Substitutions in a nanobody against SUMO3

The target is small ubiquitin-related modifier 3 (SUMO3): MSEEKPKEGVKTENDHINLKVAGQDGSVVQFKIKRHTPLSKLMKAYCERQGLSMRQIRFRFDGQPINETDTPAQLEMEDEDTIDVFQQQTGGVPESSLAGHSF

The starting nanobody, numbered sequentially along its chain, is: QVQLVESGGGMVQPGGSLRLSCAASGFTEPVLYESWVRRAPGKGPEWVSVIYGEGDIMSYADSVEGRFTISRDNAKNTLYLQMNSLKPEDTALYYCARAVATSGGRVIYWGQGTQVTVSS

Computed backbone of the complex, before any changes:
Amino acid sequence: MSEEKPKEGVKTENDHINLKVAGQDGSVVQFKIKRHTPLSKLMKAYCERQGLSMRQIRFRFDGQPINETDTPAQLEMEDEDTIDVFQQQTGGVPESSLAGHSF
Amino acid sequence: QVQLVESGGGMVQPGGSLRLSCAASGFTEPVLYESWVRRAPGKGPEWVSVIYGEGDIMSYADSVEGRFTISRDNAKNTLYLQMNSLKPEDTALYYCARAVATSGGRVIYWGQGTQVTVSS
């Protein structure tokens, strides 16, 4: 049983892929990122560009939270995939009023 | 003494290409990121592109996405901006910047700028 895919010709592990980071306001920021780079670096880069704090927002891929050590390769992201950004601000906005806020 | 020196600017017709370089010297602190920023006549500074330390993350302003490519040659300690399909609105003074980590926090260094003029 051969499990060795040839590594020749291959710096595919260091190839960049394009990821889009989509905000709730319809904004999209595109990053090129190596597939083995922790997504926490991309999340920090996004926050720096947008003037946001990591505490104010959450990042999801395919509806799932992205962990700090996840990489595009581990999450099997493909070129042009989208990461969704959600505000965690809850200053009395009750769309999920069962979460402890009544309006 | 740290230094960033841009080069490669010039005059080009619409649709043309230029490659800007930014040679860095004298730096001893870890690089956080490097970027290109441009200032068009009568406008404030506009961020163009950024590359993070090891070249593992890059990003572009919407206005240049698909036309410009940021890269670096770590052995030469040089940052590049390949500019293709140039338009008159790309006319600007282009600066490189390097952000480094120091014990006192982030410090950003700037080059002197190189002029890019796109006109018929």
């Amino acid at each position: 049983m051969s499990e060795e895919k040839p590594k020749e010709g291959v710096k595919t592990e260091n190839d960049h892929i394009n990821l889009k980071v989509a905000g709730q306001d319809g904004s999209v920021v595109q990053f090129k990122i190596k597939r083995h780079t922790p997504l926490s670096k991309l999340m920090k880069a996004y926050c720096e560009r947008q003037g946001l704090s990591m505490r104010q927002i959450r990042f999801r891929f395919d509806g799932q939270p992205i962990n700090e050590t996840d990489t595009p390769a581990q999450l099997e992201m493909e070129d042009e995939d989208t990461i969704d950004v959600f505000q965690q601000q809850t200053g009395g906005v009750p769309e999920s009023s069962l979460a402890g806020h009544s309006f | 003494q740290v230094q960033l020196v841009e080069s490669g600017g010039g005059m080009v017709q619409p649709g043309g290409s230029l490659r800007l370089s930014c040679a860095a010297s004298g730096f001893t602190e870890p690089v956080l990121y490097e970027s290109w920023v441009r200032r068009a006549p009568g406008k404030g500074p506009e961020w163009v592109s950024v590359i993070y330390g090891e070249g593992d993350i890059m990003s572009y302003a919407d206005s240049v996405e698909g036309r410009f490519t940021i890269s670096r040659d770590n052995a030469k300690n040089t940052l590049y901006l390949q500019m293709n399909s140039l338009k008159p609105e790309d006319t600007a003074l282009y600066y490189c910047a390097r952000a480094v980590a120091t014990s006192g926090g982030r410090v950003i260094y700037w080059g002197q700028g190189t002029q890019v003029t796109v006109s018929s």

Every structure and outcome here is computed, and none comes from measurement.

Problem: What's the verdict on M to Q at position 58 of the nanobody?

Solution: Unfavourable, with weaker predicted binding. In CDR2, M58 lies against target H16 and K32 and forms a backbone hydrogen bond with K32. Glutamine keeps the K32 contacts but loses H16, and may be too polar here.

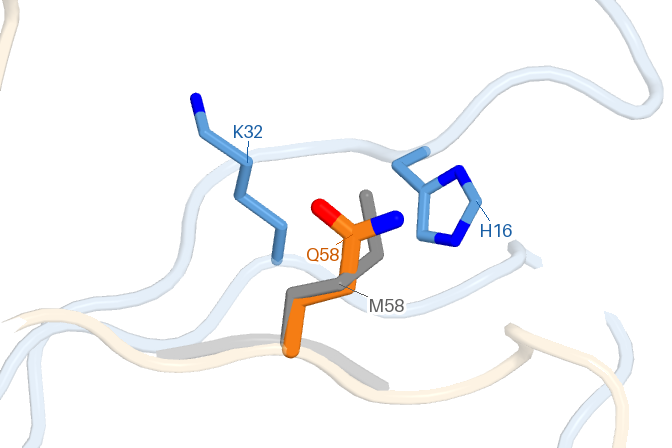
M to Q at position 58, with the old side chain gray, the new one orange, and target H16 and K32 blue. Each close-up shows one of several predicted models, with close polar atoms joined by dashes; only those that persist from model to model count as bonds in the text.

Problem: Indicate whether D to E at position 56, with R to K at position 106, raises, lowers or preserves predicted binding.

Solution: The pair raises it, and this design becomes the running best. In CDR2, E56 keeps the backbone hydrogen bond to target K34 and still touches K34 and T37, though this model lacks the salt bridge to K41. In CDR3, K106 retains the salt bridge to target E48. These contacts don't explain the gain, and neither substitution can claim it alone.

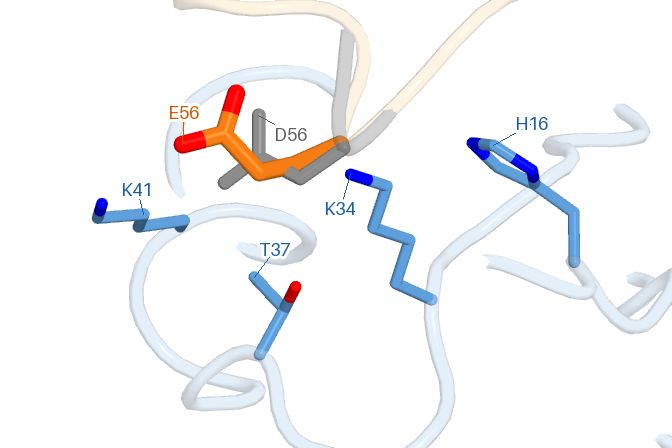
D to E at position 56, beside target K34, T37 and K41.

Problem: Do Y to W at position 33 and Y to P at position 52 improve predicted recognition?

Solution: No, it worsens greatly. Y33 in CDR1 normally meets target E48, and Y52 in CDR2 meets target A45. The variant cannot be placed reliably, so its contacts are unknown. Proline may distort CDR2, or tryptophan may crowd the target helix.

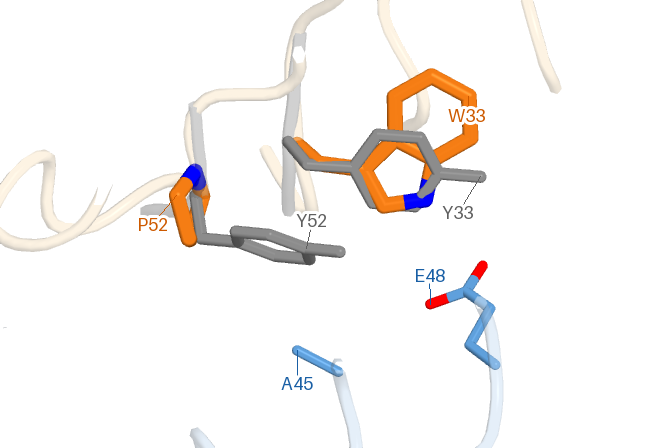
Y to W at position 33 and Y to P at position 52, overlaid on the earlier pose near target A45 and E48.

Problem: What's the verdict on Y to L at position 52?

Solution: Unfavourable: modelled binding weakens. Tyrosine rests against target A45, whereas leucine only grazes K41 and A45. The looser contact need not be the cause, since side-chain shape can also affect the loop itself.

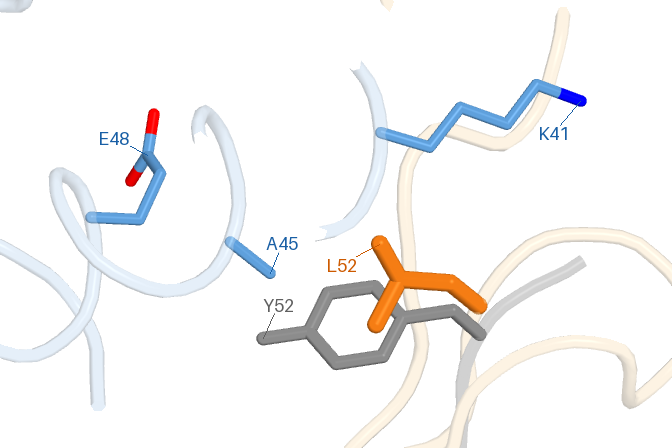
Y to L at position 52, near target K41, A45 and E48.

Problem: Does Y to W at position 52, with A to E at position 101, raise, lower or preserve predicted binding?

Solution: It raises it, and both substitutions are carried forward. W52 reaches target F31 as well as A45, while position 101 in CDR3 makes no lasting contact before or after. The new aromatic contact is a tempting explanation, but this design doesn't isolate it.

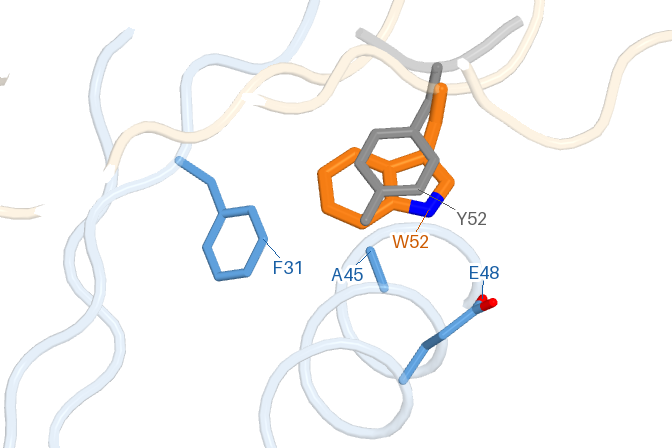
Y to W at position 52, with target F31, A45 and E48.

Problem: Do W to L at position 52 and M to Y at position 58 improve predicted recognition?

Solution: No, it falls sharply. L52 keeps target A45 but loses F31, while Y58 retains methionine's contacts with target H16 and K32. Leucine has already fared poorly at 52, but tyrosine's share of the loss is unknown.

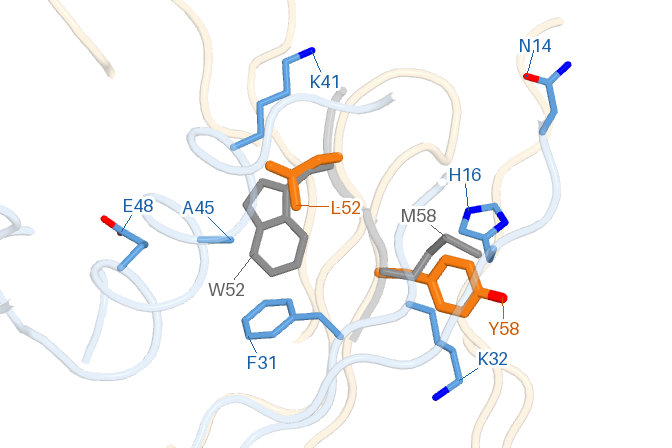
W to L at position 52 and M to Y at position 58, with target H16, F31, K32 and A45.

Problem: What's the verdict on I to A at position 57?

Solution: Strongly unfavourable for predicted binding. I57 in CDR2 nestles between a target strand and helix, among F31, I33, T37, K41 and L42. The alanine variant has no dependable pose, probably because a methyl group cannot fill this largely hydrophobic groove.

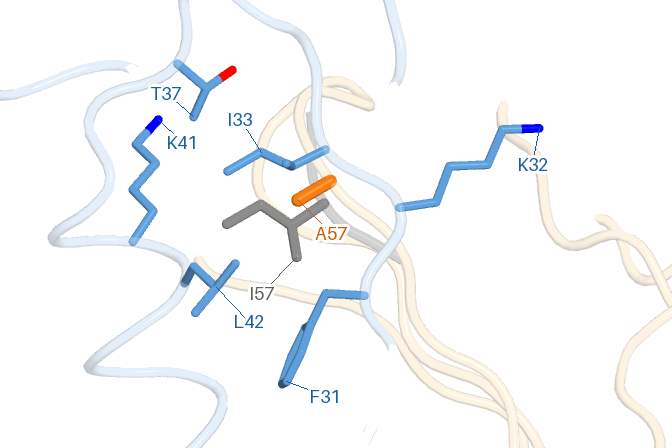
I to A at position 57, among target F31, I33, T37, K41 and L42.

Problem: Indicate whether M to I at position 58 raises, lowers or preserves predicted binding.

Solution: It roughly preserves it, and M58 stays. Isoleucine keeps the backbone bond to target K32 but gives up side-chain contact with H16 and K32. Those contacts seem dispensable, perhaps because isoleucine is hydrophobic and favours an extended backbone.

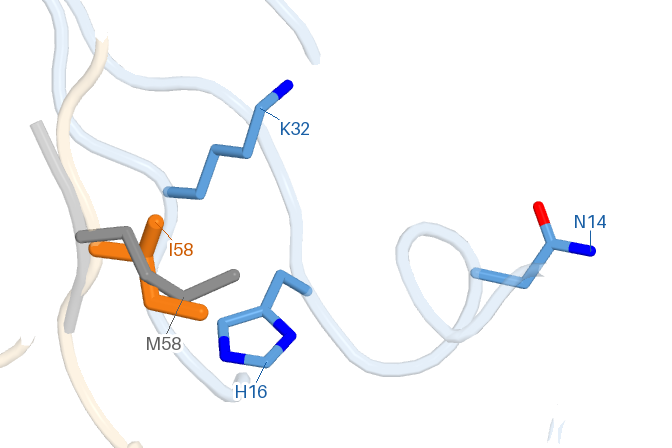
M to I at position 58, near target N14, H16 and K32.

Problem: Do Y to N at position 33 and E to P at position 56 improve predicted recognition?

Solution: No, it is much poorer. N33 hydrogen-bonds to target E48 where tyrosine leans against it. P56 keeps its target K34 contacts but loses T37 and the K41 salt bridge, which E56 does form in the running best. Losing either the ring or the charge could be costly.

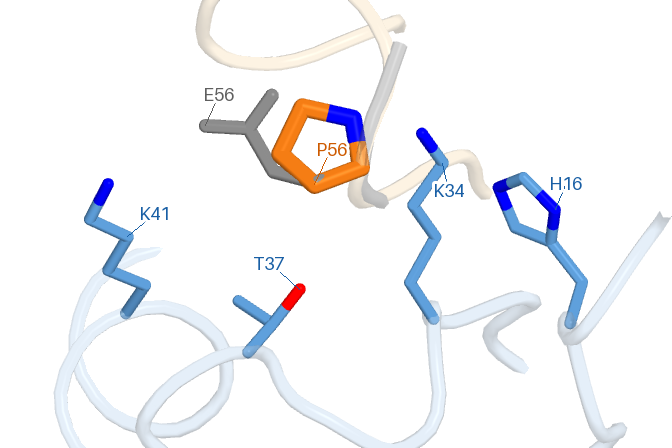
E to P at position 56, with target K34, T37 and K41.

Problem: What's the verdict on Y to V at position 33 with W to S at position 52?

Solution: Unfavourable, with far weaker computed binding. V33 touches target A45 and E48, but S52 loses F31 and A45 and finds no stable partner. Removing both aromatic rings may leave too little surface against the helix.

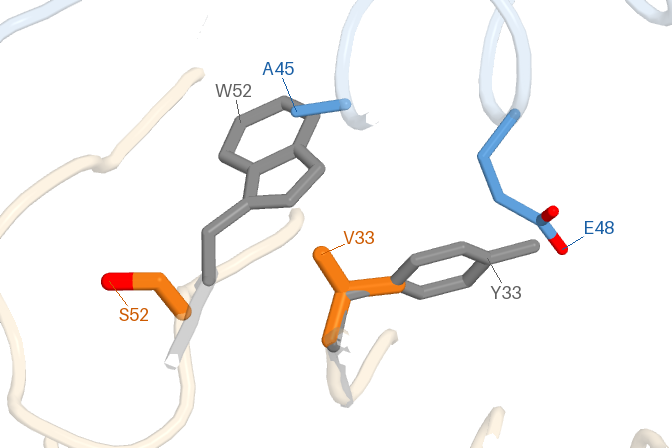
Y to V at position 33 and W to S at position 52, near target A45 and E48, with the old binder overlaid on the new pose.

Problem: Does V to I at position 31, with K to E at position 106, raise, lower or preserve predicted binding?

Solution: It about preserves it, and neither substitution is kept. Position 31 in CDR1 has no persistent target contact either way. E106 brings a like charge near target E48 at little apparent cost. K106 makes no steady contact in this comparison, suggesting that its salt bridge is intermittent.

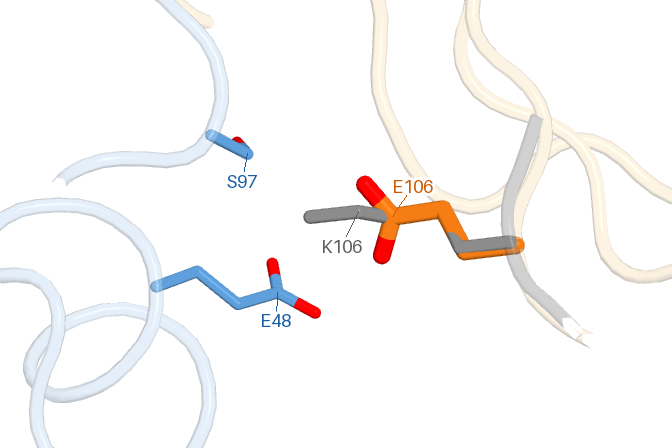
K to E at position 106, near target E48 and S97, with the old binder overlaid on the new pose.

Problem: Does W to Y at position 52 improve predicted recognition?

Solution: No, it is essentially unaffected, and W52 stays. Tyrosine keeps target A45 and loses F31, so reaching F31 from here seems to matter little. E101 may therefore have contributed to the earlier gain, though no contact shows how.

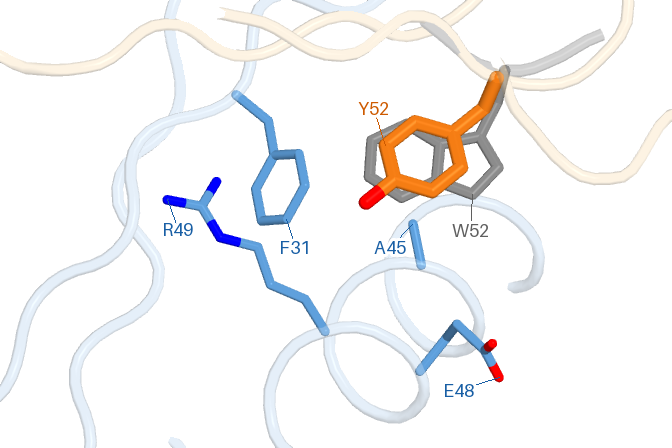
W to Y at position 52, with target F31, A45, E48 and R49.

Problem: What's the verdict on G to R at position 55?

Solution: Unfavourable: binding is expected to weaken. This CDR2 position keeps its backbone hydrogen bond to target H16, so the contacts give no explanation. The turn may need glycine's flexibility, or arginine may be unwelcome near target K34.

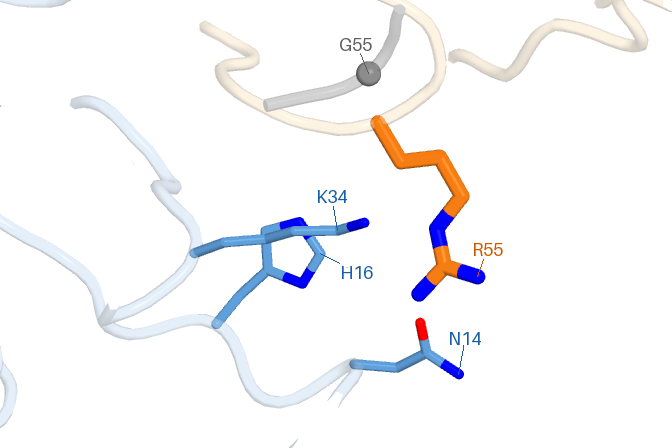
G to R at position 55, near target N14, H16 and K34.

Problem: Indicate whether Y to T at position 33, with E to W at position 56, raises, lowers or preserves predicted binding.

Solution: The pair lowers it greatly. T33 scarcely reaches target E48. W56 keeps the backbone bond to target K34 and lies against T37 and K41, but loses the salt bridge and its packing against K34. The binder's I57 also loses target T37, hinting that the bulky ring disturbs its neighbour.

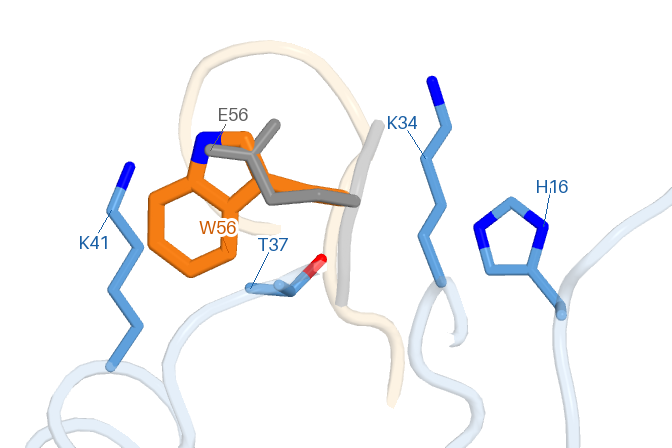
E to W at position 56, beside target K34, T37 and K41.

Problem: Does M to G at position 58 improve predicted recognition?

Solution: No, it drops steeply. The backbone bond to target K32 survives, but side-chain contact with H16 and K32 disappears. Isoleucine sheds the same contacts harmlessly, so the likelier cause is that glycine makes the paired strand too flexible.

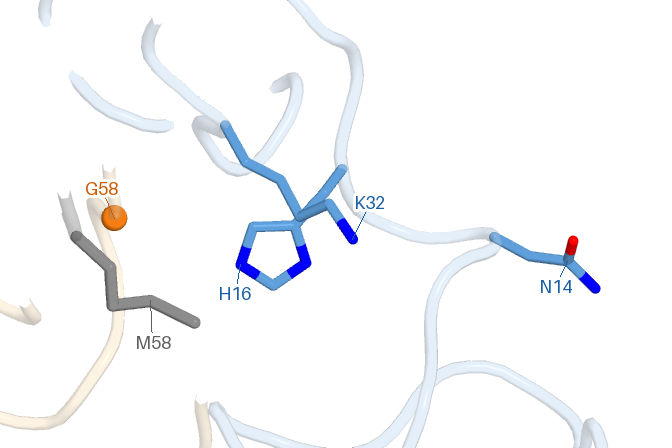
M to G at position 58, with target N14, H16 and K32.

Problem: What's the verdict on E to H at position 56?

Solution: Unfavourable, with weaker modelled binding. Histidine holds on to target K34 and T37 and adds a hydrogen bond to T37. However, the K41 salt bridge goes, as does a bond from the binder's Y60 backbone to target R49. A negative charge seems to suit this lysine-flanked site better.

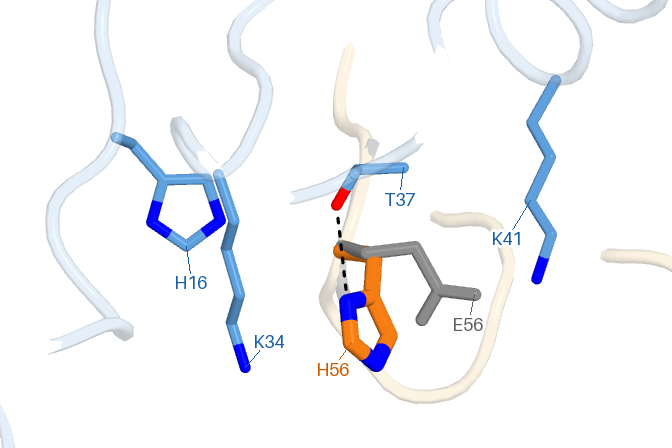
E to H at position 56, near target K34, T37 and K41.

Problem: Does G to L at position 55, with E to N at position 56, raise, lower or preserve predicted binding?

Solution: It lowers it severely. L55 trades the bond to target H16 for contact with K41. N56 loses the backbone bond to target K34 and the salt bridge, and merely brushes the surface. The binder's S59 and Y60 also lose their bonds to target R49, suggesting that the whole segment shifts.

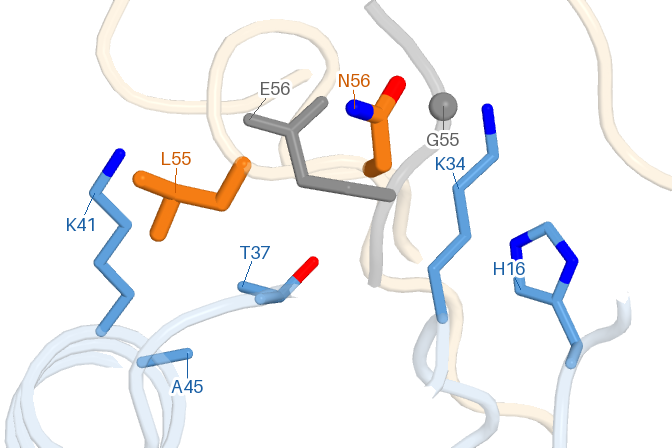
G to L at position 55 and E to N at position 56, with target H16, K34, T37 and K41.

Problem: Does W to V at position 52 improve predicted recognition?

Solution: Yes, it improves, and V52 is kept. Valine loses target F31 and only skims A45, so the contacts don't account for the gain. Its compact, beta-branched shape may support CDR2 in a way that leucine's does not.

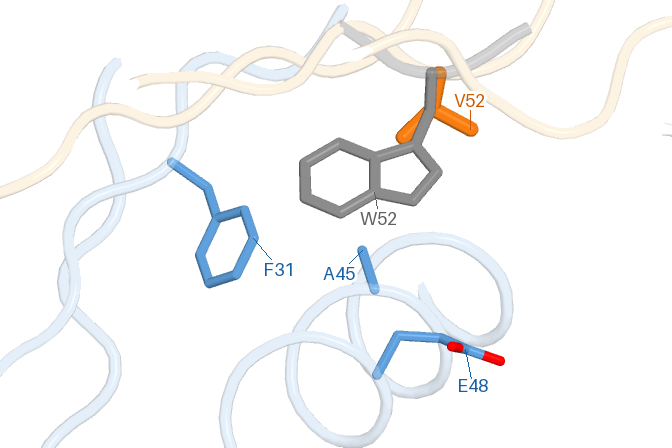
W to V at position 52, with target F31, A45 and E48.

The best design overall carries Y to V at position 52, D to E at position 56, A to E at position 101 and R to K at position 106. It has a confidently modelled interface and is predicted to bind far better than the start.

Its sequence is: QVQLVESGGGMVQPGGSLRLSCAASGFTEPVLYESWVRRAPGKGPEWVSVIVGEGEIMSYADSVEGRFTISRDNAKNTLYLQMNSLKPEDTALYYCARAVETSGGKVIYWGQGTQVTVSS

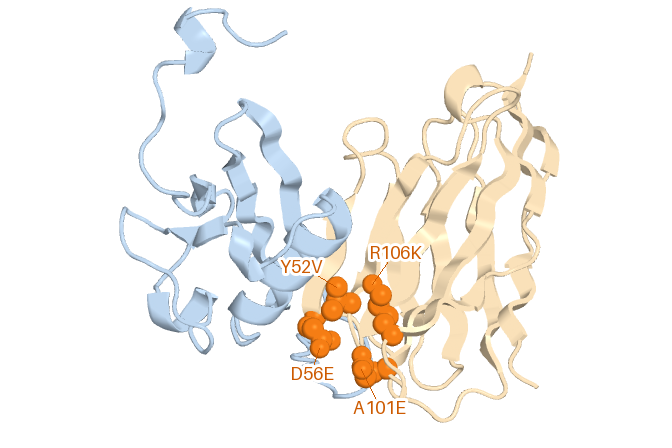
The final complex, with the target pale blue, the binder pale orange and the changed side chains as orange spheres.

What does this target want? The predictions favour an interface carried by binder positions 55 to 60, with backbone bonds to target K32 and K34. They favour glycine at 55, an acidic side chain at 56 near target K41, isoleucine at 57 to fill the groove, and methionine or isoleucine at 58. The binder's S59, with framework W47, Y60 and E65, adds contacts around target Q30 and R49, though these positions are untested.

Valine is favoured at 52, where more contact does not mean a better design. Y33 is worth retaining, although its replacements all come with a second substitution, and the charge at 106 appears to matter little. The predictions discourage arginine at 55, removing the charge at 56, shrinking 57, glutamine or glycine at 58, and leucine at 52.